# Interface mutations in a minibinder against an ASCH domain-containing protein

## The starting design and its site

The starting design is a helical minibinder of 93 residues, modelled against an ASCH domain-containing protein from Hyphomicrobiales. It lies across several target strands and reaches the neighbouring loops and a helix. All structures and effects on binding described here are computed predictions, not measurements.

Target sequence, possibly a single domain of the protein: MATVDTFFIQPFRTHRKRLVPGQRVLAKTKHHALRDGERLGRTAEGLAVIHVSADDETGEVSALDVLARHGLIPEEFEEQIRAL

Starting binder sequence: SRRERRAALRRARRLNREVQRAIRDPGSTAAELRRALARHYRGVQDLAAFDPDAYELSLRFTVRQFEFSRHPDMPPADQKPTLRPLVRAFQAF

Binder helix 3 supplies most of the interface. Its Y55 rests against target F77 and Q80, L59 and T62 meet target F8, and V63 and F66 continue along the strands. Helix 2 faces the target segment around P21 and R24, while helices 1 and 4 touch the edges of the site. Each candidate is made from the best design so far and compared with it, and all mutations are in the binder.

## Helix 2 and the strand surface

The first candidate combines A49Q and T62S. Binder A49 sits against target V20 and P21 and forms a backbone hydrogen bond with target R18, while T62 touches target F8 and hydrogen-bonds to R24. Predicted affinity is much lower. The binder can no longer be placed reliably, and this pair alone does not show which mutation is responsible.

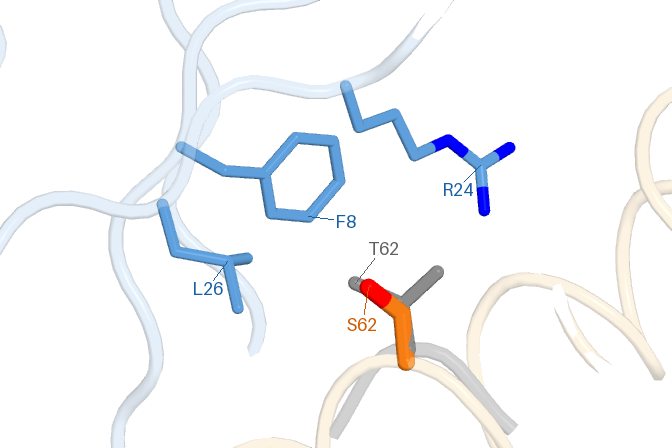
T62S laid onto the earlier pose near target F8, R24 and L26, with the old side chain gray, the new one orange and target residues blue. In every panel, a dashed line is a polar contact in that particular model; the description keeps to bonds found in a majority of the models.

A49Q alone changes the alanine facing target V20 and P21 and leaves binder T62 intact. This is also a far poorer predicted binder, with no dependable pose. Glutamine at 49 is thus sufficient for the loss, probably because the space suits a methyl group better than a long polar side chain. The effect of T62S remains unknown.

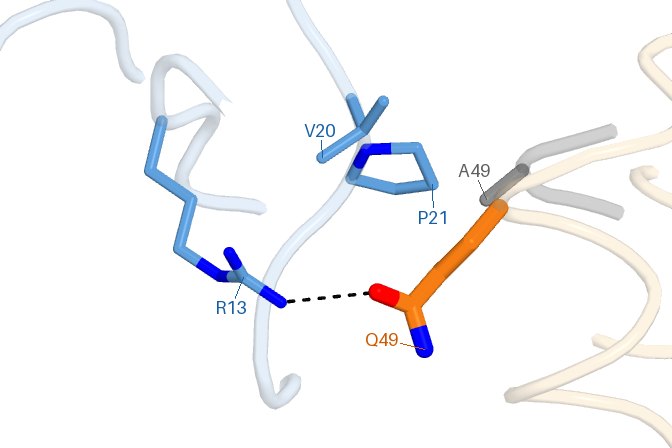
A49Q beside target R13, V20 and P21.

E4W and V63F are tested together. Binder E4 hydrogen-bonds to target H15 and forms a salt bridge with R16, and binder V63 lies on target V52 and A54. The pair is expected to reduce affinity sharply, and its placement is uncertain. Tryptophan cannot keep the salt bridge and phenylalanine may crowd the strands, so either could contribute.

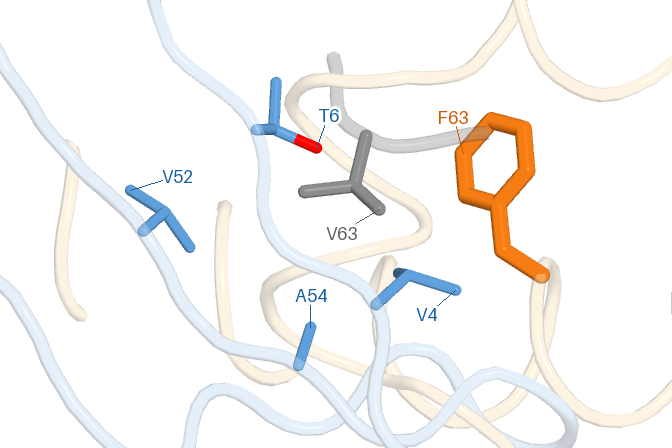
V63F superimposed on the earlier pose, with target V4, T6, V52 and A54.

R70K replaces an arginine that only grazes target D5. The candidate is far inferior by the score and has no well-defined pose. Lysine keeps the positive charge, and so slight a contact does not explain so large a loss.

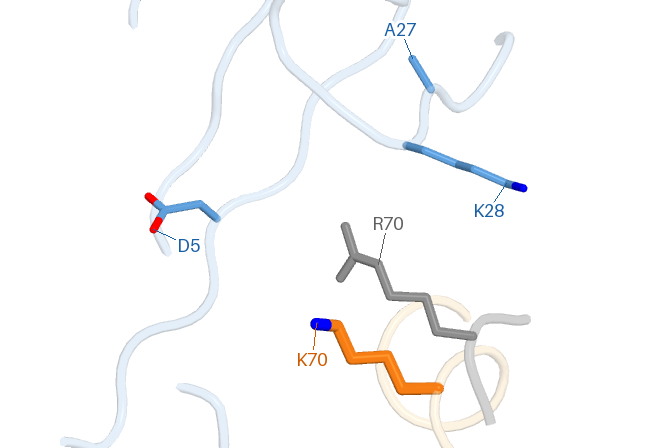
R70K laid onto the earlier pose near target D5, A27 and K28.

Q45R alters a helix 2 glutamine that leans on target R24. Predicted affinity is again much lower. No reliable complex emerges, but repulsion between the new arginine and target R24 is a plausible cause.

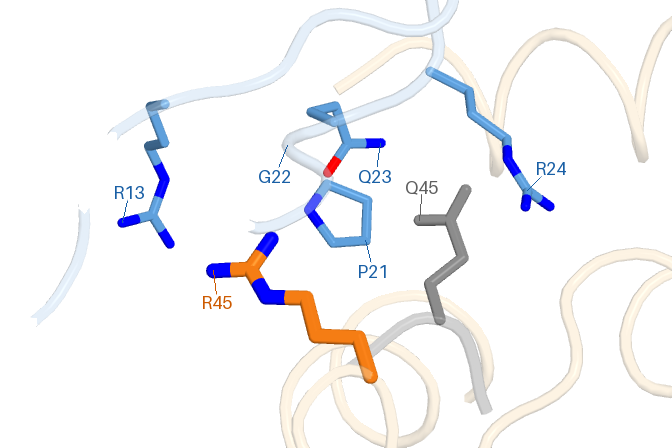
Q45R overlaid on the earlier pose, with target R13, P21, G22, Q23 and R24.

## The target helix and the acidic loop

Y55Q exchanges the tyrosine lying against target F77 and Q80 for glutamine. The result is a much poorer predicted binder whose position is unresolved. A flexible amide probably cannot replace the broad face that an aromatic ring offers to this target helix.

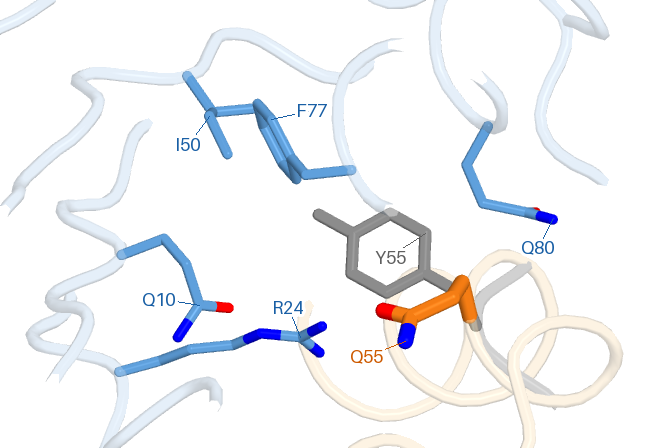
Y55Q laid onto the earlier pose among target Q10, R24, I50, F77 and Q80.

T82R changes a helix 4 threonine that makes only glancing contact with target E57. Predicted affinity is much higher, and this candidate replaces the start as the best design so far. R82 forms a salt bridge with target D56 and lies along E57, suggesting that a long cationic side chain reaches an acidic loop that threonine hardly can. Elsewhere, binder Q45 gains a hydrogen bond to the target R24 backbone, while A49 loses its bond to target R18 and F66 its contact with target A27.

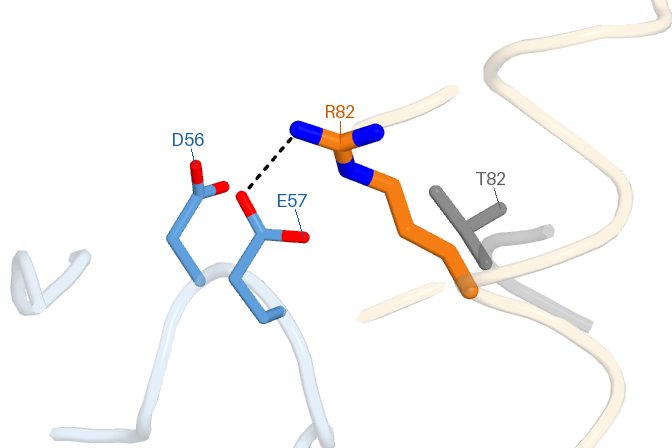
T82R with target D56 and E57.

With R82 in place, E67R reverses the charge of a glutamate that touches target V4 and sits near the similarly charged D56. The mutation is expected to reduce affinity greatly. The binder adopts a different pose, in which R67 contacts target G59. Removing an apparent repulsion seems here to disturb the wider arrangement, for reasons the contacts leave unclear.

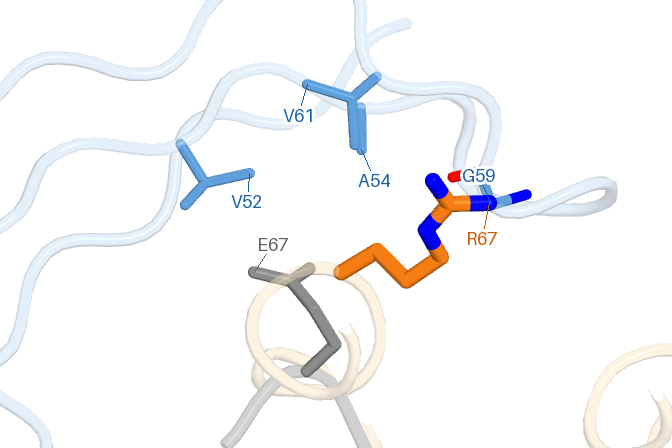
E67R with the old binder laid onto the new pose, near target V52, A54, G59 and V61.

## Helix 3 and its neighbours

Y55A removes the tyrosine ring, which in the best design so far hydrogen-bonds to target Q10 as well as touching F77 and Q80. By the score, the candidate is far inferior. It cannot be positioned with confidence, and alanine presumably leaves the target helix uncovered.

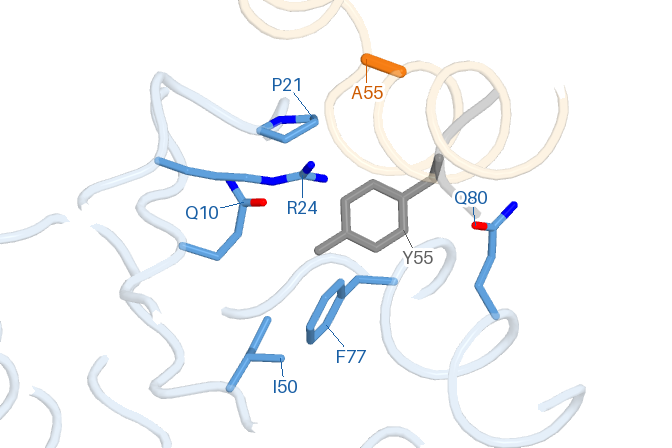
Y55A superimposed on the earlier pose, with target Q10, P21, R24, I50, F77 and Q80.

Y55Q is next tested alongside R82, replacing the same tyrosine at target Q10, F77 and Q80. Predicted affinity is much lower, and the pose is again unresolved. Glutamine can form hydrogen bonds, so the ring is probably what both it and alanine lack.

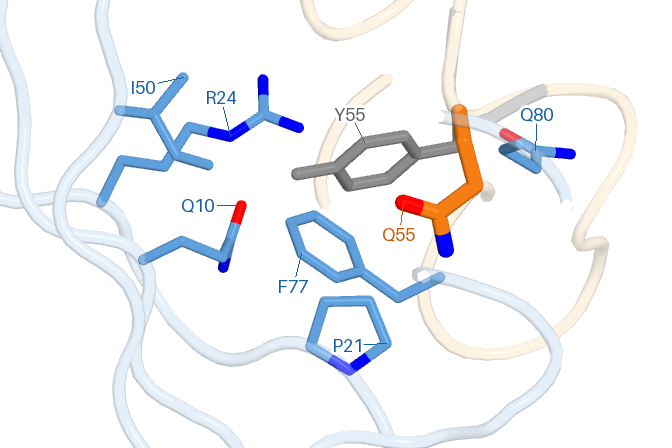
Y55Q overlaid on the earlier pose, with target Q10, P21, R24, I50, F77 and Q80.

R60P replaces an arginine that hydrogen-bonds to the backbone of target T58 and G59 and rests on G59 and E60. This is a far poorer predicted binder, without a trustworthy pose. Proline lacks the amide hydrogen needed within a helix and may distort helix 3, in addition to removing the arginine's contacts.

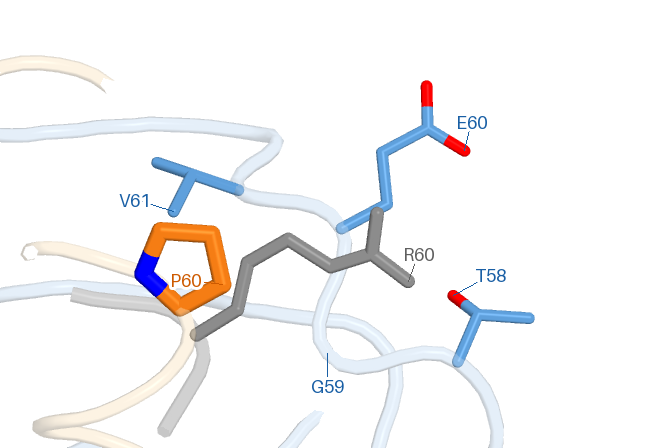
R60P beside target T58, G59, E60 and V61.

Another candidate pairs A49W, at the alanine touching target P21, with R60Q, at the arginine bonded to the target T58 and G59 backbone. Together they are expected to reduce affinity substantially. W49 spreads over target V20, P21, P74 and E76, while Q60 stays against target G59 and E60 without the hydrogen bonds. Binder E4 and Q45 lose their bonds to target H15 and R24, respectively, and Y55 leaves target F77. The bulky tryptophan may displace its neighbours, although its effect cannot be separated from that of R60Q.

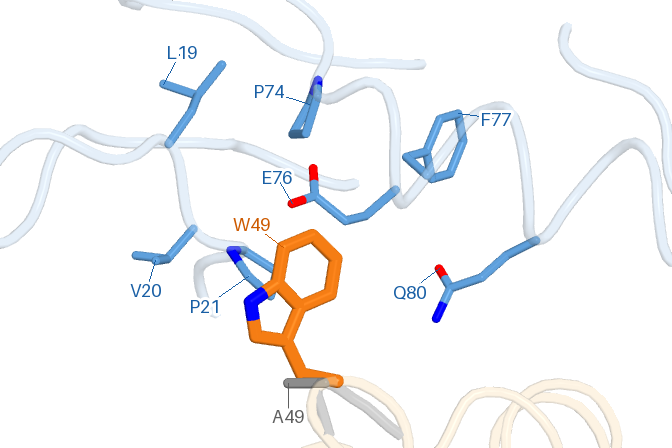
A49W with the old binder laid onto the new pose, near target residues including V20, P21, P74, E76 and F77.

E4D shortens the glutamate that engages target H15 and R16, and the accompanying L59D replaces a leucine seated on target F8 and L64. Predicted affinity is far lower, and no reliable placement is found. Burying a carboxylate against hydrophobic residues is the likelier cause, but the shorter reach of binder D4 may also matter.

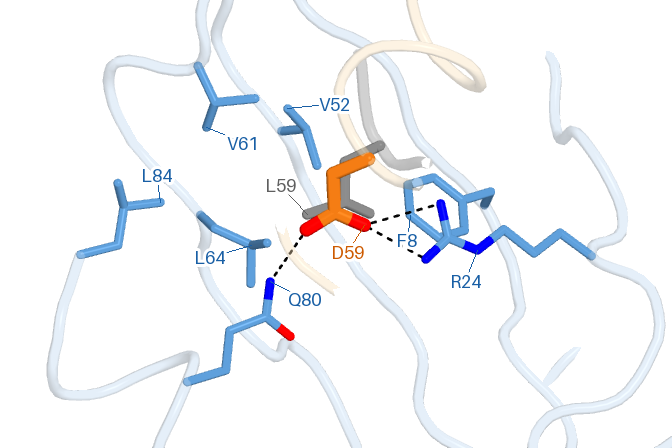
L59D among target F8, R24, V52, V61, L64, Q80 and L84.

Y55W and R64I change the tyrosine at target Q10, F77 and Q80 and an arginine bonded to the target D56 backbone. The candidate is a better predicted binder, and both mutations are carried forward. W55 keeps the tyrosine's contacts and adds target P21, while I64 lies against target T58 and G59. The indole plausibly offers a larger aromatic face while still donating a hydrogen bond, but neither mutation is tested alone. Among other shifts, binder D46 gains a hydrogen bond to target Q23, whereas A49, V63 and P85 lose contact with target P21, V52 and T58, respectively.

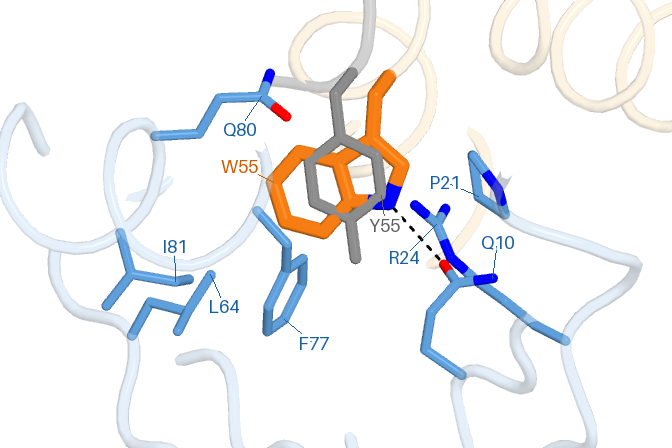
Y55W with target Q10, P21, R24, L64, F77, Q80 and I81.

T62Q lengthens the residue that touches target F8 and hydrogen-bonds to R24. Predicted affinity is essentially unchanged, so threonine is retained. Q62 preserves those interactions and also reaches target L26. Gains elsewhere, including binder W55 against target L64 and I81, may be offset as F66 leaves target A27 and K28 and R70 loses a hydrogen bond to the target D5 backbone.

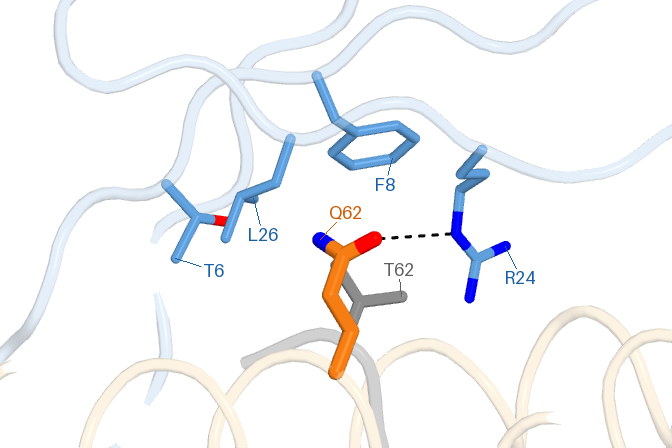
T62Q beside target T6, F8, R24 and L26.

## Around target D56 to T58

P85H replaces a helix 4 proline that has no persistent target contact in the best design so far. It is expected to enhance affinity and is kept. H85 settles against target E57 and T58, probably extending the hold of helix 4 on this loop, although removing proline may also help the helix itself. Binder W55 gains contact with target I81, while R60 and I64 give up their interactions with target T58.

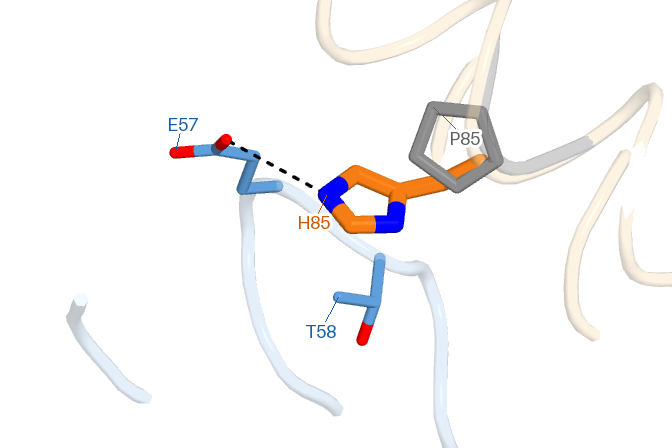
P85H with target E57 and T58.

E67R is tested again, now with W55, I64 and H85 present and the glutamate touching target V4 and the like-charged D56. The candidate is about equal by the score, and E67 stays. R67 forms a salt bridge with target D56 and Q45 gains contact with target R24, but binder R42 loses its hold on target Q23, which may cancel the benefit. The contrast with the earlier large loss suggests that this mutation's effect depends on the surrounding sequence.

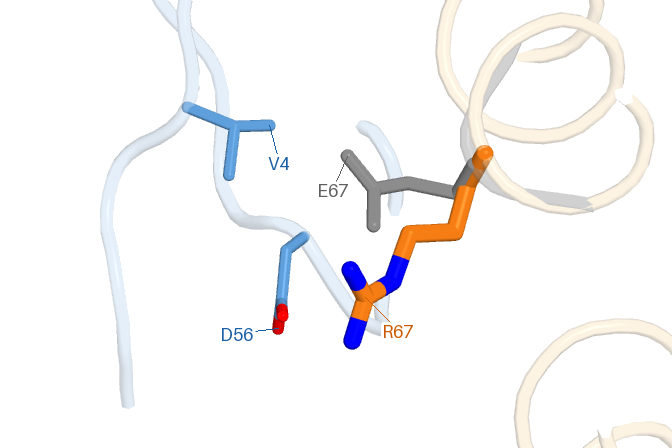
E67R beside target V4 and D56.

## The whole interface

The best design overall carries Y55W, R64I, T82R and P85H. Its predicted affinity is much higher than that of the start, and its interface is modelled with confidence.

Final binder sequence: SRRERRAALRRARRLNREVQRAIRDPGSTAAELRRALARHYRGVQDLAAFDPDAWELSLRFTVIQFEFSRHPDMPPADQKPRLRHLVRAFQAF

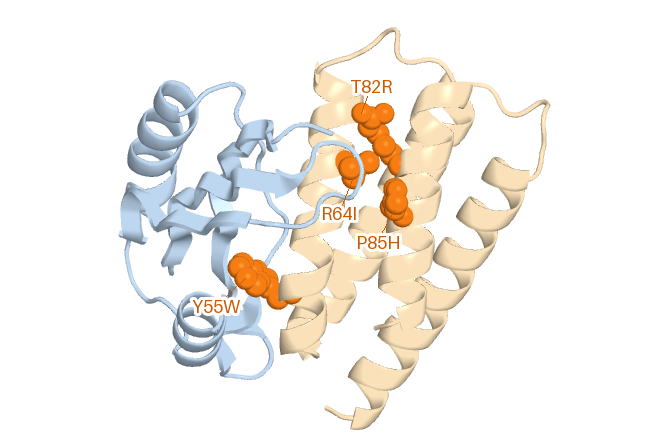
The final complex, with the target pale blue, the binder pale orange and the side chains that differ from the start as orange spheres.

The predictions favor an unbroken helix 3 with a large aromatic residue at 55, able to cover target F77 and Q80 and hydrogen-bond to Q10. Along the strands, the best model keeps hydrophobic side chains at binder positions 59, 63 and 66, and position 62 accepts threonine or glutamine against target F8 and R24. At the acidic target loop, the predictions favor arginine at 82 and histidine at 85, with isoleucine at 64 supported only together with W55. At the margins, they favor keeping a small residue at 49, neutral glutamine at 45 and arginine at 70, and the best model retains binder E4 paired with target R16.

The changes to avoid, on these predictions, are loss of the ring at 55, proline at 60, glutamine at 49, arginine at 45 and lysine at 70. Aspartate at 59 and bulky aromatics at 49 or 63 are also suspect, although each appears only alongside another mutation. Reversing the charge at 67 brings no predicted gain, even when a salt bridge forms.